Client: The surface my minibinder covers is a mostly helical patch, with some loop residues, on a transglutaminase-like superfamily protein. The binder has 63 residues.

The target sequence is: MSLEFLNIANLLTKNQTLNQKIITLFYTVRDIPYGNIGSRNAIDVYKQNKGTCSGKHALLKELYVAIGVEVKEFIVMHSFNEIGVDFPKKVQQILDNTNIVDPHNFIKIKVNNQWLTIDATWNLQLKQFNFPINEIWNGNKSMPISVKCTNEVYETTQPEKLKKELIQKLPKKVQNQRLLFLKECTKWLDSV

The starting design is: MLSSPEYAELIRRRAERLGYDREARQLVSAQAYFGGFESEEEAFAYAEEVLREAGYRNPRLLE

Folding the sequences together gives this model.
């Protein structure tokens, strides 16, 4: 058990029931601004208050585990070209030239002996751009995964290792354009 | 009337505008999700109490 994440979870969820803690931690991590910080380490996401689906879900997992909630980690393959977001012209031009395939992180948690899908990727401020945000969650049902999923889904205990392997299988051009897309997208999101 | 998540976001944005650090902003938002507030004034007053209990000196979120 990480004492650091237990202390963070207890501070954030003081005087709450377990069900309330689960909901509060979801909203808290969801509302960490989306963006690339060069690290997917859970504590870096917390301290820097920024992260992508990888880092945000690593943090959410650590917080849930700290309060005794069972967590499973997943990767699903998707295309940013199909997500339906109102990207600015510079970012959209990358999508227009290349199909940007990306492995997306999400988790499941065990509540009342059922595994519920959790996806805290997009912060609420991104609603103005049509991001598929999980805006309201009452803790008793699965939420939608926040990308347009393919049927290529993996459960893994090493999501960062698997993500690297999946990216390496993509054509080199797609790998390079994926990095450019993520860089320009983060630059845009930092400016809003 | 705002929902509880909306009050939590309102509190976080006010704290950000007034220069509170990341830990303060996250704390007041997280504590607000089950606050049951009936007004913005009630929500901000509660958030000041949360900050005071956490050791912030003379917290102010009310205008």
């Amino acid at each position: 058990m990480s004492l650091e994440f237990l202390n963070i979870a207890n501070l954030l969820t003081k005087n709450q029931t377990l069900n309330q803690k689960i909901i509060t931690l979801f909203y808290t991590v969801r509302d960490i601004p989306y963006g690339n910080i060069g690290s997917r380490n859970a504590i870096d996401v917390y301290k820097q208050n920024k992260g992508t689906c990888s880092g945000k879900h690593a943090l959410l997992k650590e917080l849930y585990v700290a309060i005794g909630v069972e967590v499973k980690e997943f990767i699903v393959m998707h295309s940013f070209n199909e997500i339906g977001v109102d990207f600015p012209k510079k970012v959209q031009q990358i999508l227009d030239n290349t199909n940007i395939v990306d492995p997306h992180n999400f988790i499941k948690i065990k509540v009342n002996n059922q595994w519920l899908t959790i996806d805290a990727t997009w912060n609420l401020q991104l609603k103005q751009f049509n991001f598929p945000i999980n805006e309201i969650w009452n803790g008793n049902k699965s939420m939608p995964i926040s990308v347009k999923c393919t049927n290529e889904v993996y459960e893994t205990t090493q999501p960062e290792k698997l993500k690297k392997e999946l990216i390496q299988k993509l054509p080199k051009k797609v790998q390079n354009q994926r990095l450019l897309f993520l860089k320009e997208c983060t630059k845009w999101l930092d400016s809003v | 009337m705002l929902s509880s998540p909306e009050y939590a976001e309102l509190i976080r944005r006010r704290a950000e505008r007034l220069g509170y650090d990341r830990e303060a902003r996250q704390l007041v938002s997280a504590q607000a999700y089950f606050g049951g507030f009936e007004s913005e004034e009630e929500a901000f007053a509660y958030a000041e109490e949360v900050l005071r209990e956490a050791g912030y000196r003379n917290p102010r979120l009310l205008e």

How do the two meet?

Consultant: Every structure and every effect on binding discussed here is computed, not measured. The binder's second helix makes most of the contacts, touching target residues that include Leu11, Leu12, Tyr27, Tyr46 and Asn49. The following loop lies against the target's Gln20 and Ile23, and the first helix reaches its Tyr27 and Gln125. Each step is compared with the reference, meaning the best design so far.

Client: What happens with E23M, Y33E and F34L together?

Consultant: That variant is far inferior by the score, and the prediction cannot place it reliably. In the reference, binder Tyr33 rests on the target's Thr24 and Tyr27, Phe34 on its Gln20 and Ile23, and Glu23 grazes its Tyr46. Losing two aromatic rings is a plausible cause, though no single swap can be blamed.

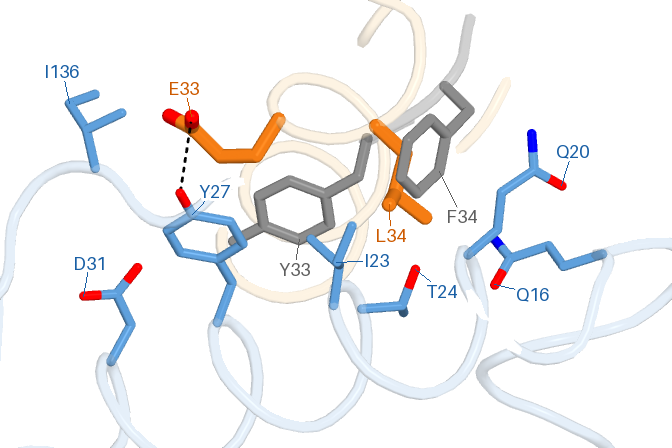
F34L and Y33E, with old side chains gray and new ones orange, near target residues in blue, including Gln20, Ile23, Thr24 and Tyr27. Each close-up shows one of several predicted models, with close polar atoms joined by dashes; the text goes by what most predictions agree on, which may be fewer bonds.

Client: And R25H, in the second helix?

Consultant: It is inferior by the score. Binder Arg25 only brushes the target's Asn49, and histidine makes no lasting contact. Arginine's reach or charge may help, but so faint a contact explains little.

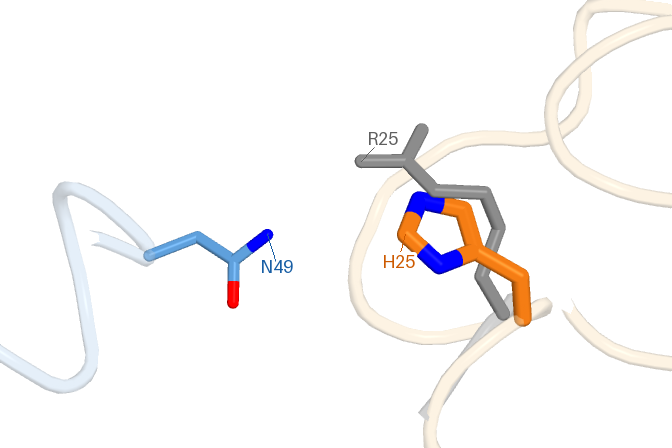
R25H beside the target's Asn49.

Client: What does S29A do, a turn further along?

Consultant: By the score it is level with the reference, which stays. Neither serine nor alanine holds a contact with the target, so the hydroxyl seems dispensable. Elsewhere, binder Tyr33 gains a hydrogen bond to the target's Asp31, with no evident benefit.

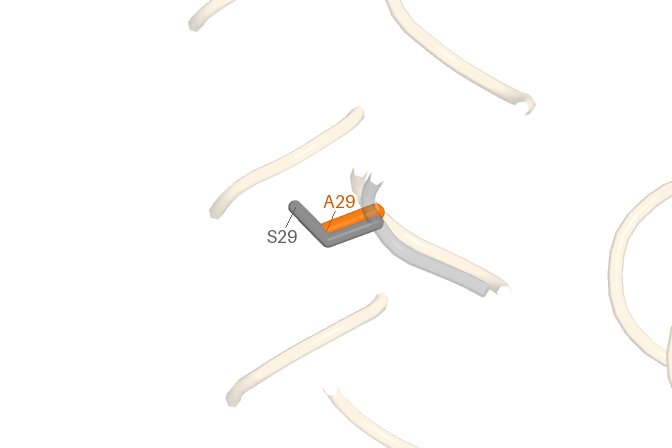
S29A, with no target residue near enough to draw.

Client: How about G35V, in the loop after that helix?

Consultant: The result is far inferior by the score, with no dependable pose. Binder Gly35 has no steady partner on the target, so contacts don't explain this. Glycine can adopt backbone angles that branched valine resists, and the loop may need them.

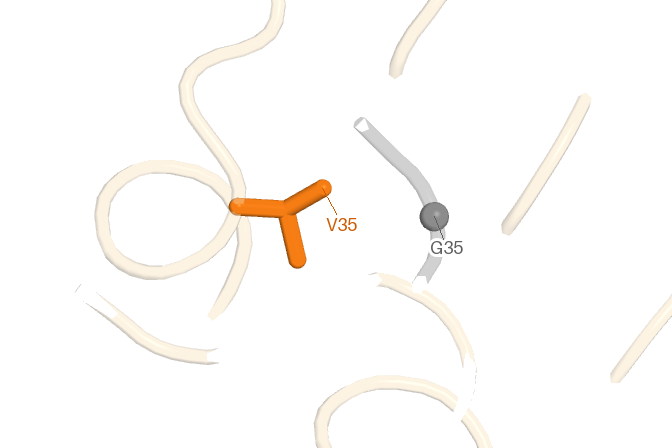
G35V laid onto the reference pose, with no target residue within drawing range.

Client: What comes of reversing a charge in the first helix with R13D?

Consultant: The score is essentially unchanged, so the starting design remains the reference. Binder Arg13 skims the target's Gln125, while aspartate makes no stable contact. Salt bridges appear from binder Glu9 to target Arg30 and from binder Arg12 to target Asp31, but binder Arg22 loses its hydrogen bond to the backbone of target Tyr46. These changes may cancel out.

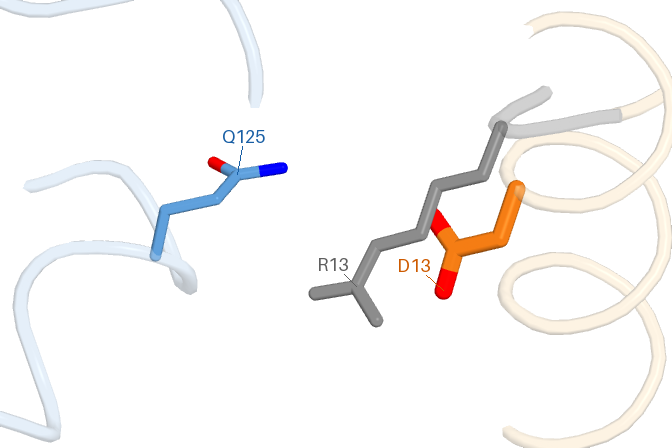
R13D near the target's Gln125.

Client: And A30Y?

Consultant: This step is far inferior by the score. Binder Ala30, in the second helix, sits against the target's Leu12 and hydrogen bonds through its backbone to the target's Gln16. The tyrosine variant finds no convincing placement, probably because a large ring cannot fit where the chains approach so closely.

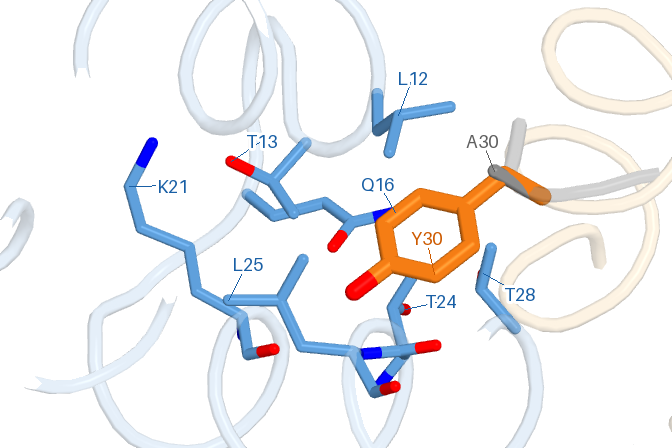
A30Y laid onto the reference pose, among target residues including Leu12, Gln16, Thr24 and Thr28.

Client: What about combining E23G, A30E and E53R?

Consultant: Far inferior by the score, and the pose is uncertain. Binder Glu23 and third-helix Glu53 only graze the target's Tyr46 and Lys14, respectively. Glutamate may crowd the spot where Ala30 meets target Leu12, and glycine may loosen the second helix, but their effects can't be separated.

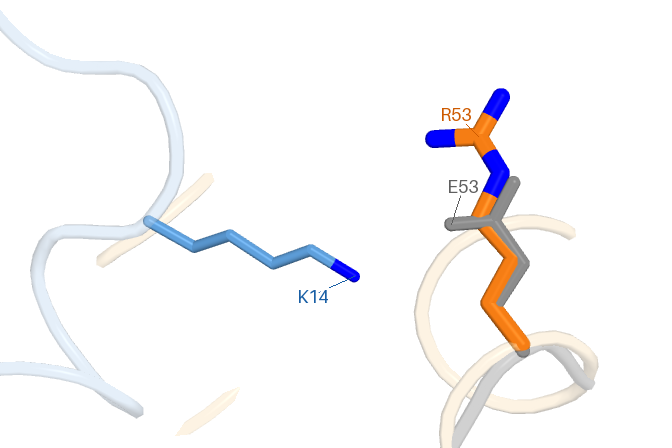
E53R laid onto the reference pose, beside the target's Lys14.

Client: How do Q26F, F34G and E41R fare?

Consultant: Together they are far inferior by the score, without a trustworthy pose. The swaps remove the amide of binder Gln26, which hydrogen bonds to target Asn49, and the ring of Phe34, which covers target Gln20 and Ile23. Either loss could matter. Binder Glu41, in the third helix, has no regular target contact.

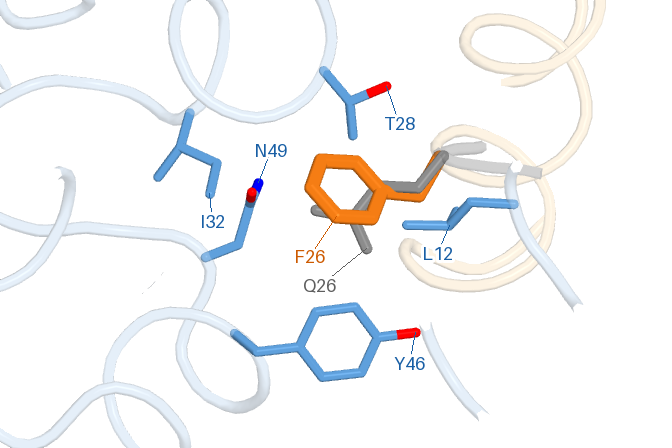
Q26F with the target's Leu12, Thr28, Ile32, Tyr46 and Asn49.

Client: And R25N, Q26W and Y33R, all in the second helix?

Consultant: By the score this set is far inferior, and no clear pose emerges. It alters binder Arg25 and Gln26, both next to target Asn49, and replaces the ring lying on target Thr24 and Tyr27 with a flexible, charged chain. Tryptophan may also be too bulky, though the cause remains unresolved.

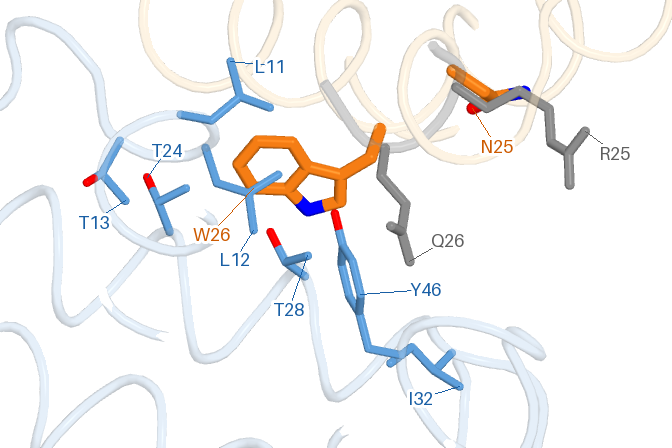
Q26W and R25N laid onto the reference pose, near target residues including Leu11, Leu12, Thr28 and Tyr46.

Client: What do E9Q, R22M and F34Y give?

Consultant: A design far inferior by the score, with no reliable placement. In the reference, binder Glu9 hydrogen bonds to target Gln125, while binder Arg22 hydrogen bonds to target Tyr46 and leans on it and Asn49. Methionine cannot make arginine's bonds, and tyrosine adds a hydroxyl near target Gln20 and Ile23. Any of the three swaps could contribute.

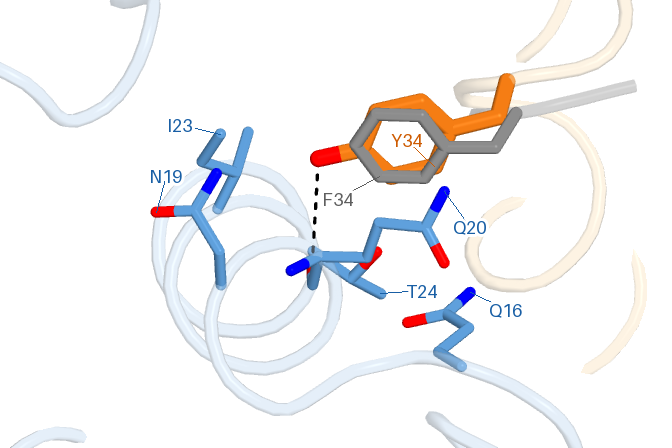
F34Y with the target's Gln16, Asn19, Gln20, Ile23 and Thr24.

Client: What about R13D, S29A and F34Q?

Consultant: That combination is far superior by the score, and all three swaps pass into the new reference. Binder Gln34 keeps phenylalanine's packing against target Gln20 and Ile23, and adds hydrogen bonds to the Gln20 backbone and to Thr24. Binder Asp13 and Ala29 make no steady contact. Elsewhere, binder Pro5 meets target Ile136, Arg12 forms a salt bridge with target Asp31, and Tyr33 bonds to the backbone of target Tyr27, while Ala30 loses its bond to target Gln16.

Since R13D and S29A are each neutral alone, glutamine is the likeliest contributor, its amide suiting a partly polar patch. It is never tried alone, however, so the swaps may cooperate.

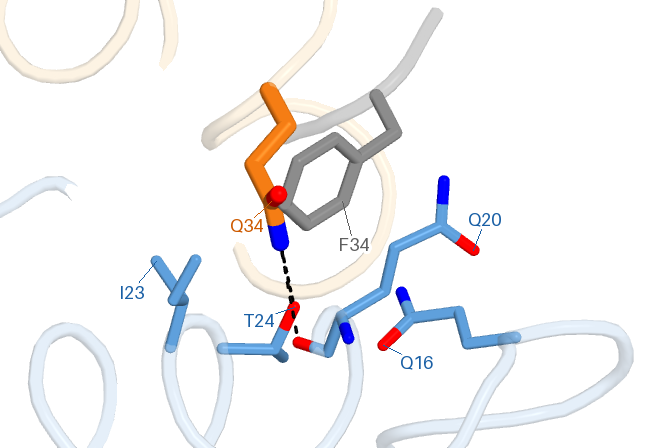
F34Q with the target's Gln16, Gln20, Ile23 and Thr24.

Client: How does G35V behave in this new setting?

Consultant: Again it is far inferior by the score and cannot be placed with confidence. Binder Gly35 still holds no target contact, so the repeat supports the idea that the loop's shape depends on glycine.

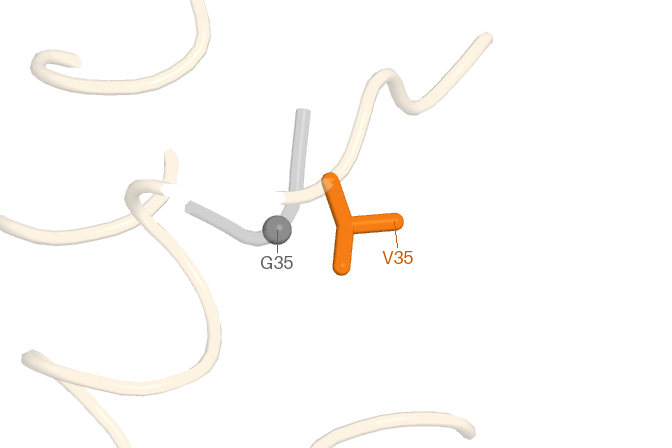
G35V, with no target residue close enough to show.

Client: And R22F, in the second helix?

Consultant: It is superior by the score and joins the reference. By now, binder Arg22 hydrogen bonds to the backbone of target Tyr46 and Lys47 and lies against Lys47 and Asn49. Phenylalanine gives up those bonds and rests on Tyr46 and Asn49, and binder Gln26 loses its bond to Asn49. Aromatic packing apparently outweighs those polar contacts, perhaps because water competes for them.

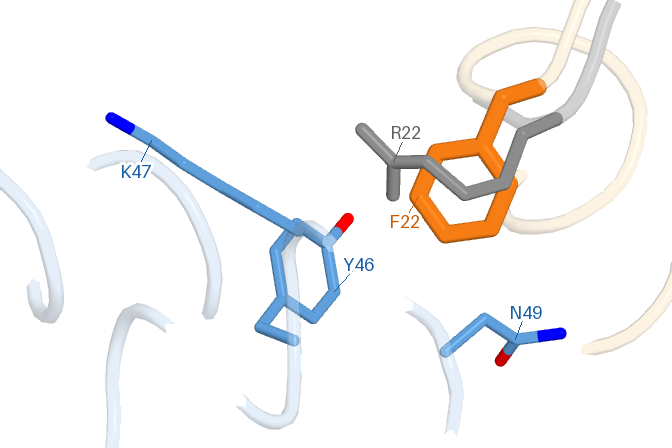
R22F beside the target's Tyr46, Lys47 and Asn49.

Client: The binder has its own Tyr46. What does Y46E do there?

Consultant: It comes out far inferior by the score, with no settled pose. This third-helix tyrosine has no persistent target contact, so the interface offers no explanation. It may support the binder's own fold in a way that charged glutamate cannot.

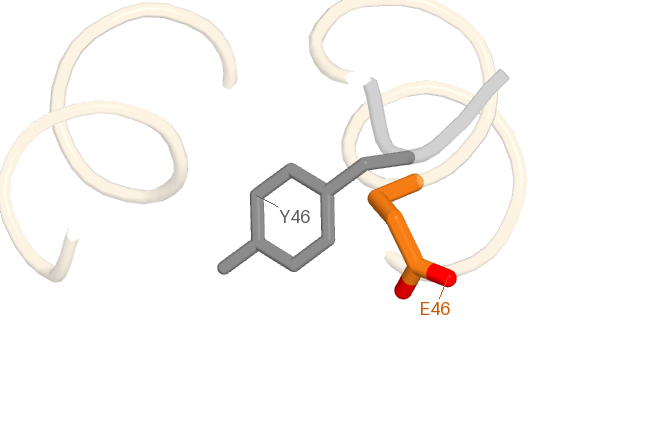
The binder's Y46E laid onto the reference pose, with no target residue near enough to draw.

Client: What about F22T?

Consultant: Threonine is far inferior by the score. It still touches target Asn49 but loses phenylalanine's contact with target Tyr46. Binder Gln26 regains its bond to Asn49, while binder Gln31 loses one to the backbone of target Lys14. The short side chain probably cannot reach the target's tyrosine, and threonine also tends to suit helices poorly.

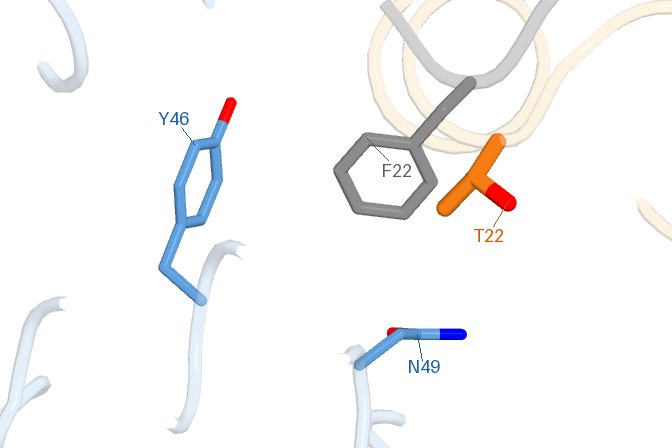
F22T next to the target's Tyr46 and Asn49.

Client: And E9L, in the first helix?

Consultant: By the score this swap is superior, so it is carried forward. Binder Glu9 touches and hydrogen bonds to target Gln125, whereas leucine settles against target Asp31 and Leu124. Binder Arg12 gains a bond to the Asp31 backbone, binder Glu6 no longer sits near the like-charged target Glu135, and binder Tyr33 loses contact with target Thr28. The gain plausibly comes from nonpolar packing and less crowding of negative charges.

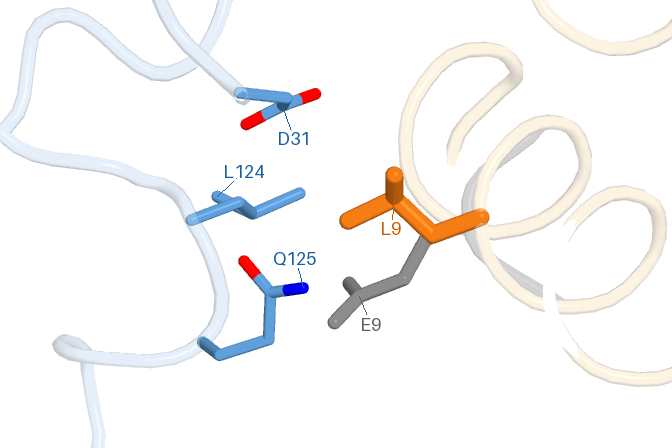
E9L with the target's Asp31, Leu124 and Gln125.

Client: What is the effect of Y33F?

Consultant: The variant is inferior by the score. Binder Tyr33 lies on target Tyr27 and hydrogen bonds to its backbone and to target Asp31. Phenylalanine packs against Tyr27 and Thr28 but makes neither bond. Only the hydroxyl differs, which suggests that those bonds are useful.

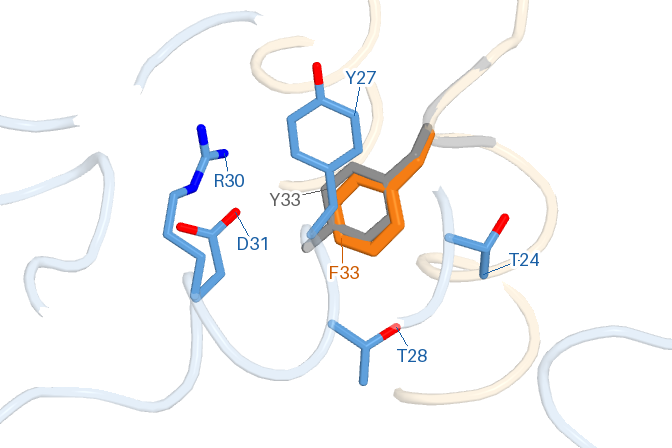
Y33F among the target's Thr24, Tyr27, Thr28, Arg30 and Asp31.

Client: And F22Y?

Consultant: The two are about even by the score, so phenylalanine stays. Tyrosine keeps the packing on target Tyr46 and Asn49 and adds a hydrogen bond to the Tyr46 backbone, while binder Tyr33 regains contact with target Thr28. The ring seems to be what counts here, and the new bond may only repay the cost of taking the hydroxyl out of water.

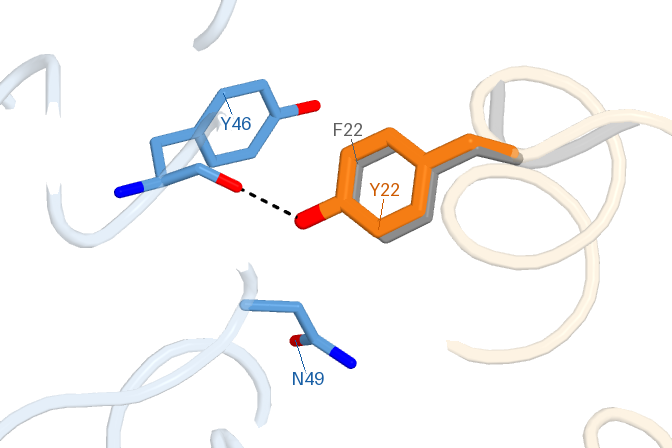
F22Y beside the target's Tyr46 and Asn49.

Client: Which design is best overall?

Consultant: The one carrying E9L, R13D, R22F, S29A and F34Q. It is far superior to the start by the score, and its interface is predicted with confidence.

Its sequence is: MLSSPEYALLIRDRAERLGYDFEARQLVAAQAYQGGFESEEEAFAYAEEVLREAGYRNPRLLE

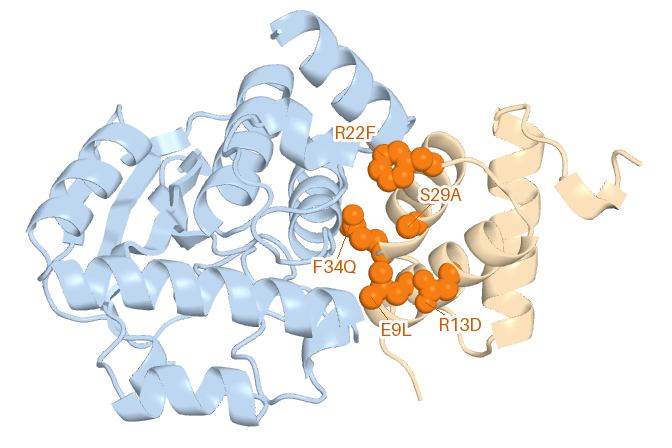
The whole final complex, with the target pale blue, the binder pale orange and the side chains that differ from the start as orange spheres.

Client: So what does this target want from a binder?

Consultant: The predictions favor an aromatic ring at binder position 22, either phenylalanine or tyrosine, against target Tyr46 and Asn49, and a nonpolar leucine at position 9, against target Asp31 and Leu124. At positions 33 and 34 they favor side chains that both pack and hydrogen bond: tyrosine for target Tyr27 and Asp31, and probably glutamine for target Gln20, Ile23 and Thr24.

Supporting these in the model, binder Pro5 rests on target Tyr27 and Ile136, and Glu23 and Leu27 on target Leu11, while Arg12 and Gln31 bond to the target's backbone. None of those is varied alone, so their preferences remain open.

The predictions also favor keeping a small residue at binder position 30, against target Leu12, and arginine over histidine at 25, whereas positions 13 and 29 tolerate the swaps tried. They argue against bulk at 30, a short side chain at 22, dropping the hydroxyl at 33, and putting valine at Gly35 or glutamate at the binder's Tyr46, two residues that seem to matter without steadily touching the target.